# An antibody Fv against a Nif11 domain-containing protein

The target is a Nif11 domain-containing protein from the Synechococcales, a group of cyanobacteria. The site is mostly helical, with an aromatic and aliphatic face bordered by polar and charged side chains.

Target sequence, possibly one domain of the full protein: MASDQFYLFAALASFSTEIQEKLRRVQTPEAILEIAAQHGYEITLEQLSYYADRLNGEHWIWVNKGEAWRKRFFAKERQLDLQSA

Starting Fv: VH: QVQLVQSGAEVKKPGASVKVSCKASGYTSTNGLINWVRQAPGQGLEWMGWILTEYGYANYAQKVQGRVTMTADTSTSTAYMDLRSLRSDDTAVYYCARVSVSYSGGTYDLSVVWGQGTTVTVSS VL: DIVMTQTPLSLSVTPGQPASISCKSSQSIVHSNGLTLLYWYLQKPGQPPQLLIYEVSKRASGVPDRFSGSGSGTDFTLKISRVEAEDVGIYYCMQMSVYQSTFGQGTKVEIK

Co-folded model of the target and the binder:
Amino acid sequence: MASDQFYLFAALASFSTEIQEKLRRVQTPEAILEIAAQHGYEITLEQLSYYADRLNGEHWIWVNKGEAWRKRFFAKERQLDLQSA
Amino acid sequence: QVQLVQSGAEVKKPGASVKVSCKASGYTSTNGLINWVRQAPGQGLEWMGWILTEYGYANYAQKVQGRVTMTADTSTSTAYMDLRSLRSDDTAVYYCARVSVSYSGGTYDLSVVWGQGTTVTVSS
Amino acid sequence: DIVMTQTPLSLSVTPGQPASISCKSSQSIVHSNGLTLLYWYLQKPGQPPQLLIYEVSKRASGVPDRFSGSGSGTDFTLKISRVEAEDVGIYYCMQMSVYQSTFGQGTKVEIK
């Protein structure tokens, strides 16, 4: 169920200023997956979305922006907009 | 101002267990993770593992794998390290250390706050 | 297991003179994309350790600029440009591979 890859990336993000700088600049959930992959961690949107409400570090772009903002950030309609281009 | 306050000294016999607590005071953020580090008398620092407290996920050093459990209670801002099957060479000062990254004034900075240490003595 | 080897293990320094501590890893500690999680700690007598340098060369808040870190791959160095009495203690390097982390054996710095 839970992947060690997700937890290891979350831990890495907790103590790396370089990764936190990248994470604070993302505009899509897919950008987070790419950052993880660049550091050797394969995580999925499903994992990220599943845990997002329990991730409390300010380096996660949705933290302190409220539940509605977080749900829009992960929404399929935003992803569909990208596909229609 | 964040401080980590650990539980008091323990004297144990071989084969027993010890549970050390590490409570954050003045702490209002849940970001960061807790490392556990021990130091035997006259020796260097030895990393024991870390816990990602938001989800209770712990990662242990190979030397203590199977004998250690790290847990956290986020409602009380307290982390725990439980070491079982104690041996005399587990005699050490046990530290917790919280690692976090902050952003202030356009600058990222890494902070590590250490507890005061807990002396655990294992003797027959 | 990544072994971190510090040299020297003991260093006696005249106040105001420079000091240099080497830390060598048994294998590369550079992560994908160049990230290197190498840290330096100072443990003053009777105190818990305190962070000096993180990610090879970044000074922690409140650490004087006479402390500097450098290195890459397997070879890392902590330099103190002018040693002061308050710098006495044991210096440790530490690598953080996320999965397994290790300290060097420590370098004791004392004043002549």

Numbering runs sequentially along each chain rather than following an antibody scheme. All structures and binding effects here come from computation, not experiment.

In the starting model, target Phe15 sits among hydrophobic residues from both antibody chains. CDR-H2 covers target Tyr7 and Leu8, CDR-H3 reaches target Glu21 and Arg24, and CDR-L1 lies against target His39. Each candidate is compared with its parent, the best design so far.

## Around target Phe15 and Tyr7

The first candidate, heavy-chain V99Q, is predicted to bind about the same as the parent. Valine at this CDR-H3 position rests against target Phe15, and so does glutamine, whose methylenes can presumably stand in for the small hydrophobe. The parent is retained.

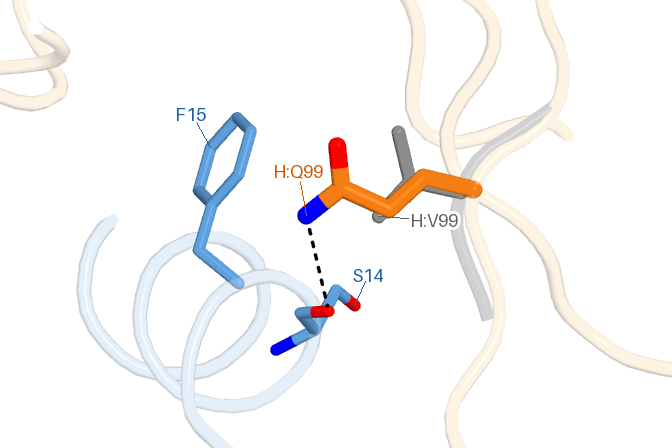
Heavy-chain V99Q beside target Ser14 and Phe15, with the old side chain gray, the new one orange and target residues blue. Only one of the repeated predictions is pictured each time, with dashes for its possible hydrogen bonds; the text counts only contacts that most of the models share.

Next come heavy-chain G32D and Y57W with light-chain V98Y; predicted binding is diminished. Heavy-chain Asp32 only grazes target Phe15, where glycine had no steady contact. Heavy-chain Trp57 gives up tyrosine's hydrogen bond to target Asp4 and lies against Phe6, Tyr7, Tyr51 and Arg54. Light-chain Tyr98 trades valine's packing on target Leu8 and Leu12 for a backbone hydrogen bond to Asp4. The whole pose shifts, perhaps to accommodate the added bulk, but no single mutation can be blamed.

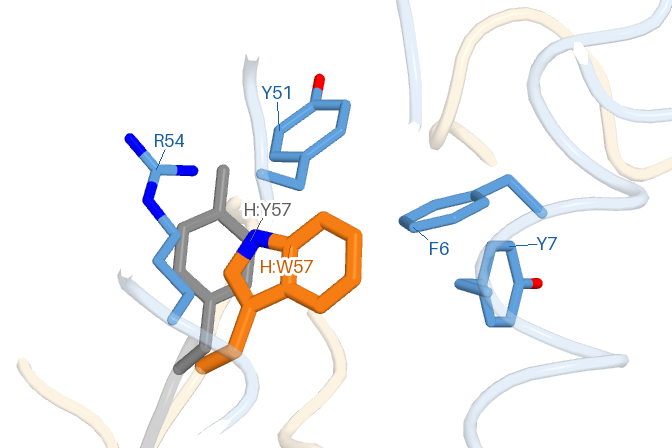
Heavy-chain Y57W with target Phe6, Tyr7, Tyr51 and Arg54, the parent superposed on the new pose.

The predicted effect of heavy-chain Y57K, judged against the parent, is neutral. Lysine keeps the contact with target Tyr7 but loses Asp4, forming no salt bridge despite the opposite charge. Heavy-chain Trp50 picks up target Tyr7, which may compensate. The hydrogen bond to Asp4 seems dispensable here, though tyrosine stays.

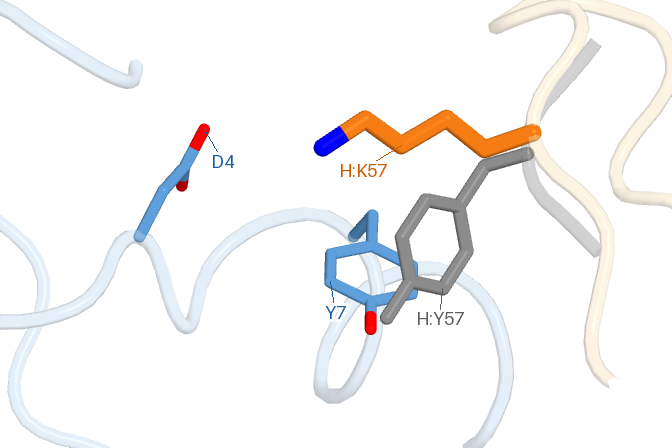
Heavy-chain Y57K beside target Asp4 and Tyr7.

## The light-chain loops

With light-chain L35P, the Fv is predicted to grip the target about as well as before. Leucine in CDR-L1 spans target Leu12, Glu18, Ile19 and His39, whereas the compact proline reaches only Glu18. Light-chain Val98 gains target Ala11, but the contacts do not really explain why the loss is tolerated. Leucine is kept.

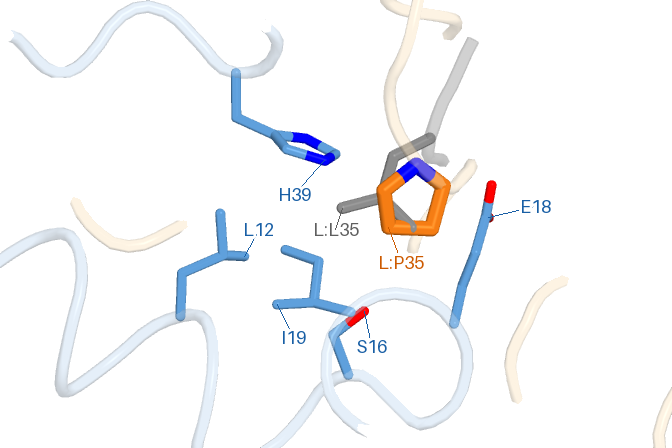
Light-chain L35P with target Leu12, Ser16, Glu18, Ile19 and His39.

Set against the parent, the light-chain Y99V candidate binds tighter in the model. Tyrosine in CDR-L3 leans on target Leu8, while valine has no steady partner. Any benefit therefore looks indirect: heavy-chain Glu54 gains a backbone hydrogen bond to target Arg54, and heavy-chain Tyr55 reaches target Phe6, as though CDR-H2 settles in more closely. This candidate becomes the parent.

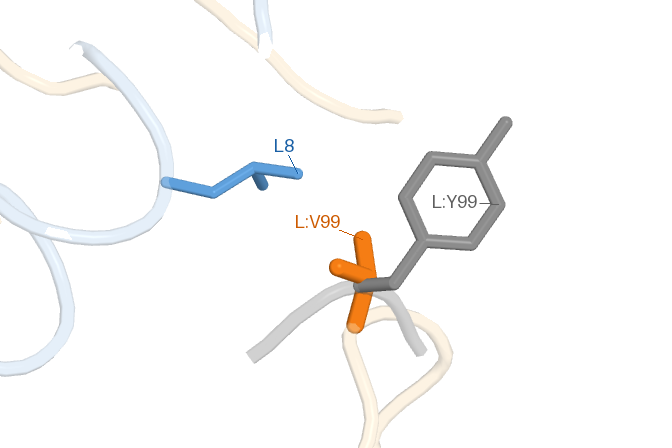
Light-chain Y99V beside target Leu8.

## The hydrophobic face and its flanks

The next mutation is heavy-chain V99A; predicted binding is preserved. Alanine just brushes target Phe15, where valine packed properly, and the bond from heavy-chain Glu54 to target Arg54 disappears. Since glutamine is also tolerated, this position probably contributes only modestly. The parent is unchanged.

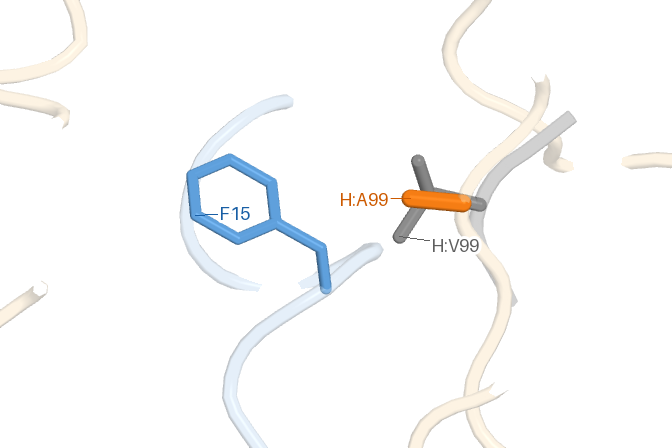
Heavy-chain V99A beside target Phe15.

The effect of heavy-chain L52K with Y57R is a large reduction in predicted binding. In the parent, both positions lie on target Tyr7, and the tyrosine also hydrogen-bonds to Asp4. The candidate cannot be placed reliably, so its contacts are unknown. Two positive charges may be costly to bury on this greasy surface. Lysine alone was tolerated at 57, which casts suspicion on position 52 or the combination, without clearing arginine.

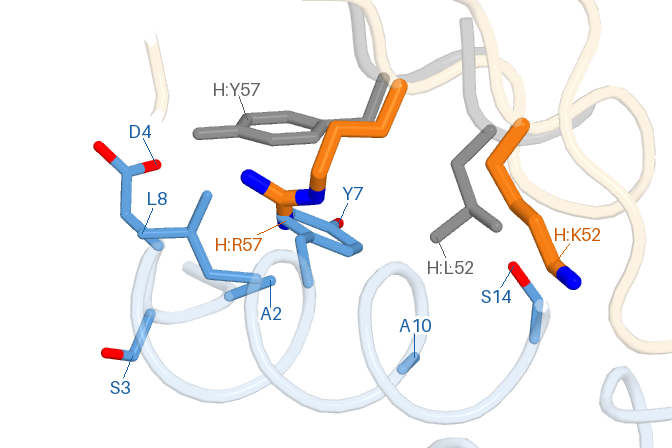
Heavy-chain L52K and Y57R, superposed on the parent's pose, near target Asp4, Tyr7, Leu8 and Ala10.

With light-chain L35P and Y39F, the modelled grip is worse. Proline keeps target Glu18 and Ile19 but loses Ser16 and His39, which leucine touches in this parent. Light-chain residue 39 skims target Phe15 with or without its hydroxyl. Across the interface, CDR-H2 loses contacts with target Phe6, Tyr7 and Arg54. Proline alone was neutral, but in an earlier parent, so Y39F is not cleanly isolated. Both are dropped.

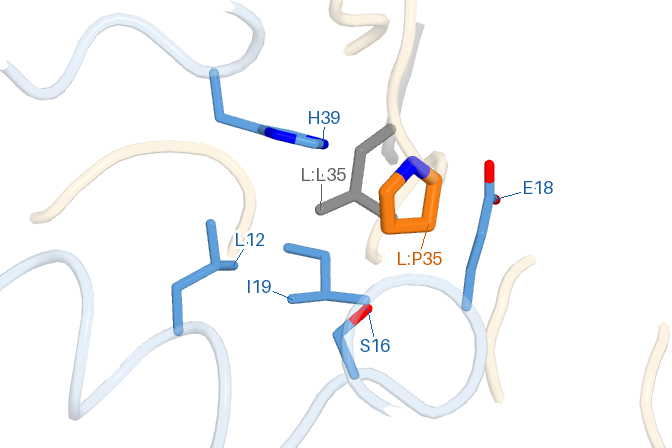
Light-chain L35P among target Leu12, Ser16, Glu18, Ile19 and His39.

## CDR-H2 and CDR-H3

Compared with the parent, the candidate carrying heavy-chain Y57W, N59I and Y108T is predicted to bind more weakly. Tryptophan keeps target Tyr7 and exchanges Asp4 for Leu8, while position 59 makes no steady contact either way. Threonine still packs against target Thr17 and Glu21 and adds hydrogen bonds to Glu21 and Arg24, but loses the ring's packing on Arg24. Such bonds compete with water and may not repay the losses, which include heavy-chain Trp50's contact with target Leu8.

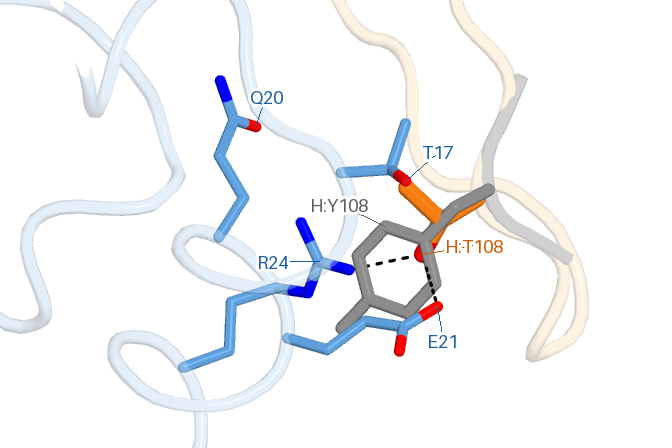
Heavy-chain Y108T with target Thr17, Gln20, Glu21 and Arg24.

Now heavy-chain V101T is paired with light-chain H31Y; computed binding is preserved. Threonine, shaped much like valine, lets go of target Thr17 but keeps Gln20 and hydrogen-bonds to it. Light-chain Tyr31 reaches target His39, where histidine only grazed Leu12, but light-chain Leu35 loses its own contact with His39. Gains and losses apparently cancel, and the parent stands.

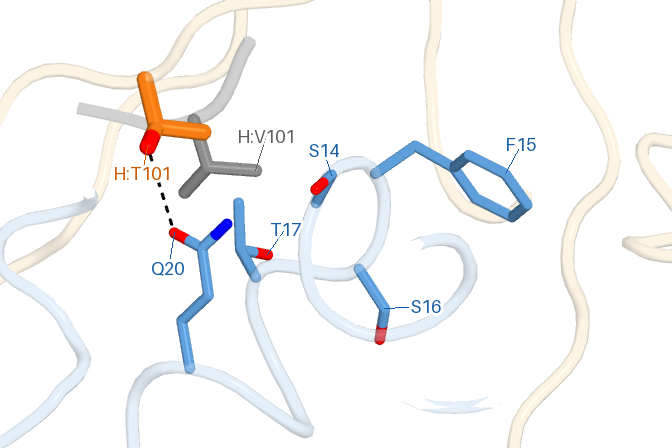
Heavy-chain V101T with target Phe15, Ser16, Thr17 and Gln20.

The combined effect of heavy-chain E54Y, V101Y and Y108R is a steep fall in predicted binding. The pose shifts and each position changes partners on the target. Tyr54 leaves Arg54 and Asn56 for Ser14, Gly57 and His59. Tyr101 leaves Thr17 and Gln20 and merely brushes Leu12, Phe15 and Tyr41. Arg108 abandons Thr17, Glu21 and Arg24 for the backbone of His39. Bulk or charge may disrupt the original fit, but the contributions cannot be separated.

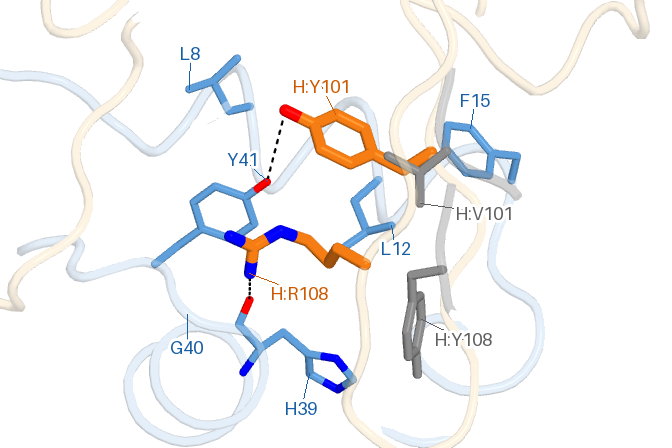
Heavy-chain V101Y and Y108R near target Leu12, Phe15, His39 and Tyr41, the parent superposed on the new pose.

With heavy-chain L52Y and Y57F, the Fv is expected to hold the target less well. Tyrosine at 52 contacts target Ala10 and Ala11 instead of Tyr7. Phenylalanine at 57 lies on target Tyr7 and Leu8, with no hydroxyl to offer Asp4. Because Y57K lost that bond without penalty, I suspect altered loop packing, particularly as heavy-chain Tyr55 also loses target Phe6.

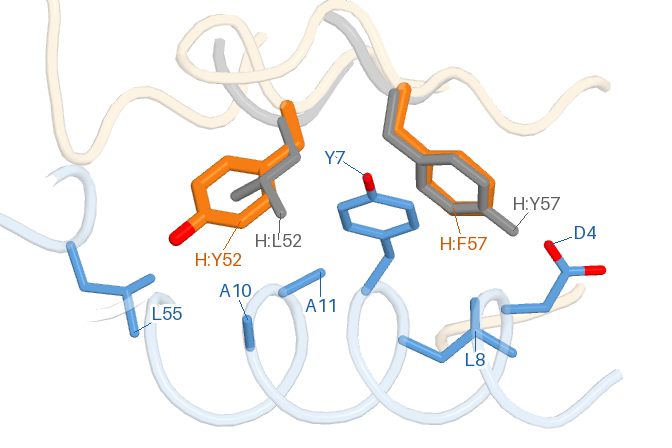
Heavy-chain L52Y and Y57F with target Asp4, Tyr7, Leu8, Ala10 and Ala11.

Versus the parent, heavy-chain V101L with Y103F gives weaker predicted binding. Locally both look reasonable: leucine adds target Phe15 and Ser16 to valine's Thr17 and Gln20, and phenylalanine settles against target Arg24, which tyrosine hardly reached. However, CDR-H2 loses contacts with target Phe6, Tyr7 and Arg54. Fuller packing under one loop may lift another.

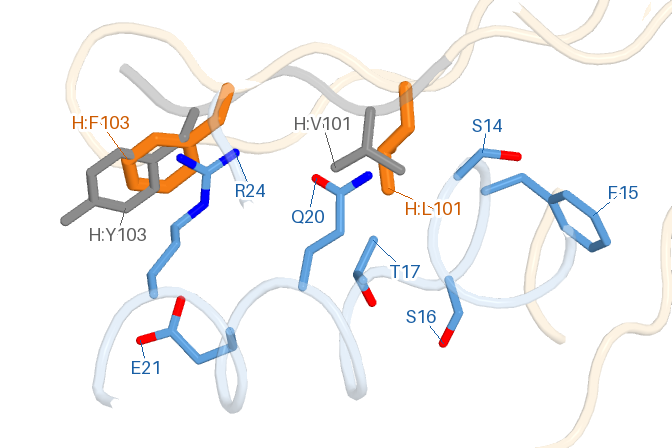
Heavy-chain V101L and Y103F with target Phe15, Ser16, Thr17, Gln20 and Arg24.

Another candidate combines heavy-chain L52Y and Y55S with light-chain H31Y; modelled binding is diminished. Heavy-chain Tyr55 nestles among target Phe6, Tyr7, Tyr51, Arg54 and Leu55 and hydrogen-bonds to the Tyr51 backbone, whereas serine touches only Tyr7. Heavy-chain residue 52 moves from target Tyr7 to Ala10, and light-chain Tyr31 gains packing on target Leu12 and His39. Emptying the aromatic pocket is a plausible cost, though it is not tested alone.

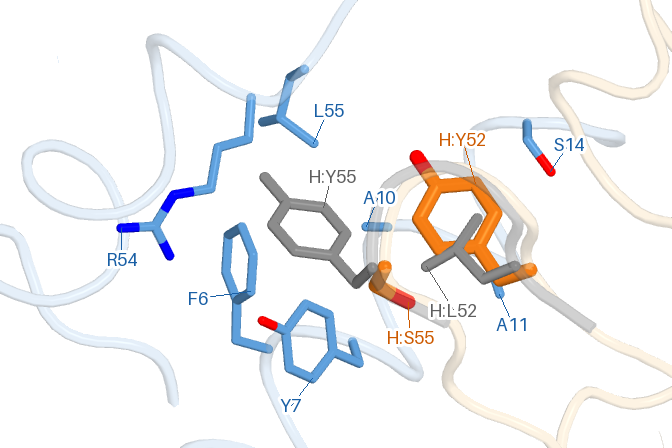
Heavy-chain Y55S and L52Y with target Phe6, Tyr7, Ala10, Arg54 and Leu55.

The effect of heavy-chain V101N alone is a reduction in predicted binding. Asparagine hydrogen-bonds to target Gln20 and His59 but loses valine's contact with Thr17. The threonine candidate lost that contact too and held level, albeit with a second mutation, so a compact, beta-branched shape may matter more than hydrogen bonding. The parent still carries only light-chain Y99V.

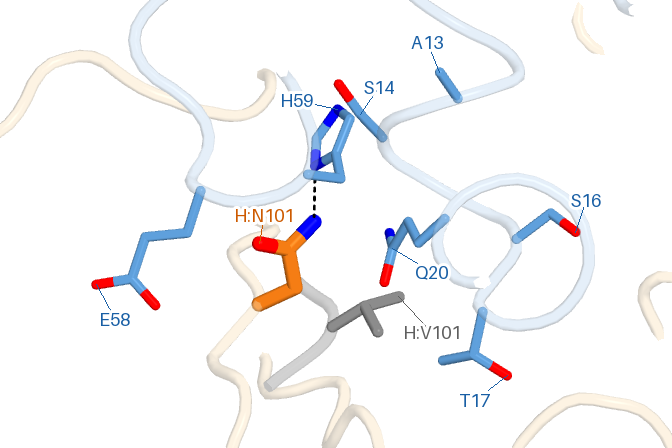
Heavy-chain V101N with target Ser14, Thr17, Gln20 and His59.

## The rim and centre of the site

With heavy-chain Y55F and Y108F plus light-chain H31D, the Fv is predicted to grip better. Heavy-chain Phe55 loses the hydrogen bond to the target Tyr51 backbone but keeps all of tyrosine's packing partners. Heavy-chain Phe108 retains target Thr17, Glu21 and Arg24 and adds Gln20. Light-chain Asp31 replaces a glancing contact with target Leu12 by a hydrogen bond to His39, a natural pairing of carboxylate and imidazole. The rings seem to matter more than their hydroxyls, though credit belongs to the set. All three are carried forward.

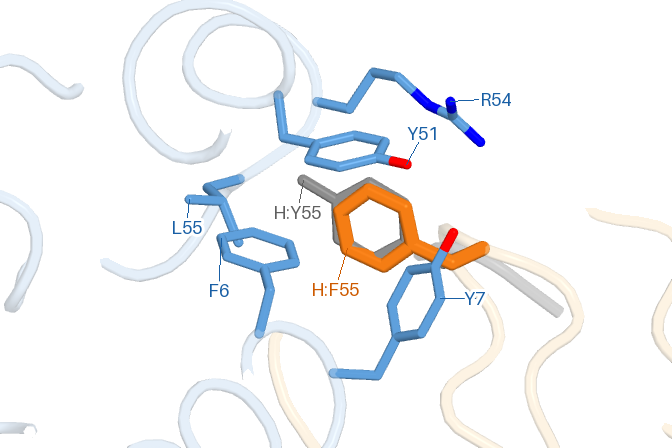
Heavy-chain Y55F among target Phe6, Tyr7, Tyr51, Arg54 and Leu55.

Against this new parent, heavy-chain L33F with light-chain V99Y is predicted to bind tighter. Phenylalanine in CDR-H1 contacts target Ala11 and Phe15, as leucine did, perhaps covering them more fully with its flat ring. Light-chain Tyr99 returns to target Leu8. Removing that tyrosine helped earlier, so either its value depends on context or the phenylalanine outweighs its cost. Both mutations are kept.

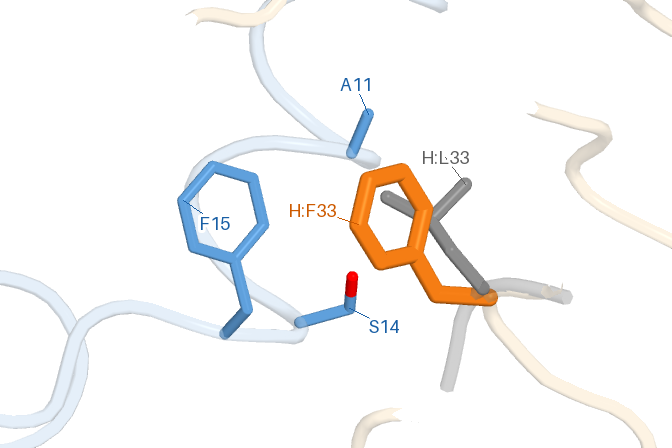
Heavy-chain L33F with target Ala11, Ser14 and Phe15.

## The whole interface

This last candidate is the best overall, with a confidently modelled interface and predicted binding far better than the start. Its net mutations are heavy-chain L33F, Y55F and Y108F and light-chain H31D.

Final Fv: VH: QVQLVQSGAEVKKPGASVKVSCKASGYTSTNGFINWVRQAPGQGLEWMGWILTEFGYANYAQKVQGRVTMTADTSTSTAYMDLRSLRSDDTAVYYCARVSVSYSGGTFDLSVVWGQGTTVTVSS VL: DIVMTQTPLSLSVTPGQPASISCKSSQSIVDSNGLTLLYWYLQKPGQPPQLLIYEVSKRASGVPDRFSGSGSGTDFTLKISRVEAEDVGIYYCMQMSVYQSTFGQGTKVEIK

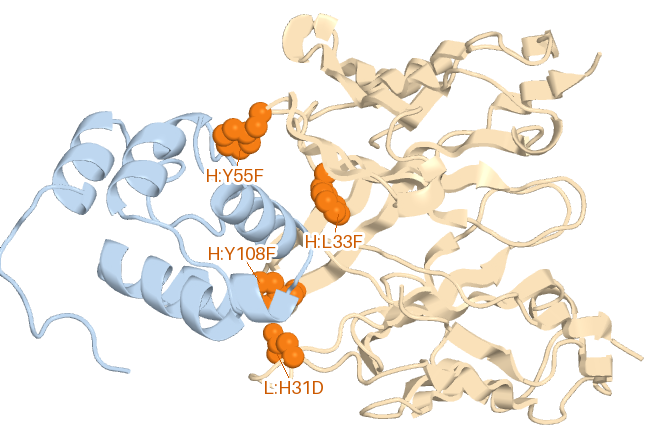
The final complex, with the target pale blue, the binder pale orange and side chains that differ from the start as orange spheres.

The predictions favor a hydrophobic cradle for target Phe15, built from heavy-chain Phe33, Val99, Val101 and Leu110 and light-chain Leu37, Met96 and Val98. Within it, heavy-chain 99 is forgiving, while heavy-chain 101 appears to prefer a small, beta-branched residue. Around target Tyr7, they favor an aromatic ring at heavy-chain 55 and leucine at 52, with tyrosine or lysine acceptable at 57.

At the polar rim, the favored design lays heavy-chain Phe108 across target Thr17, Gln20, Glu21 and Arg24, and offers light-chain Asp31 to target His39. Light-chain Glu55 and Lys58 hydrogen-bond to target Thr17, with the lysine also pairing with Glu18, though neither position is varied.

The models argue against paired positive charges at heavy-chain 52 and 57, and against combinations that enlarge heavy-chain 52, 57 or 101 or remove the rings at 55 or 108. Extra hydrogen bonds alone are a poor guide. What the predictions favor is packing that keeps CDR-H2 and CDR-H3 seated on the target together.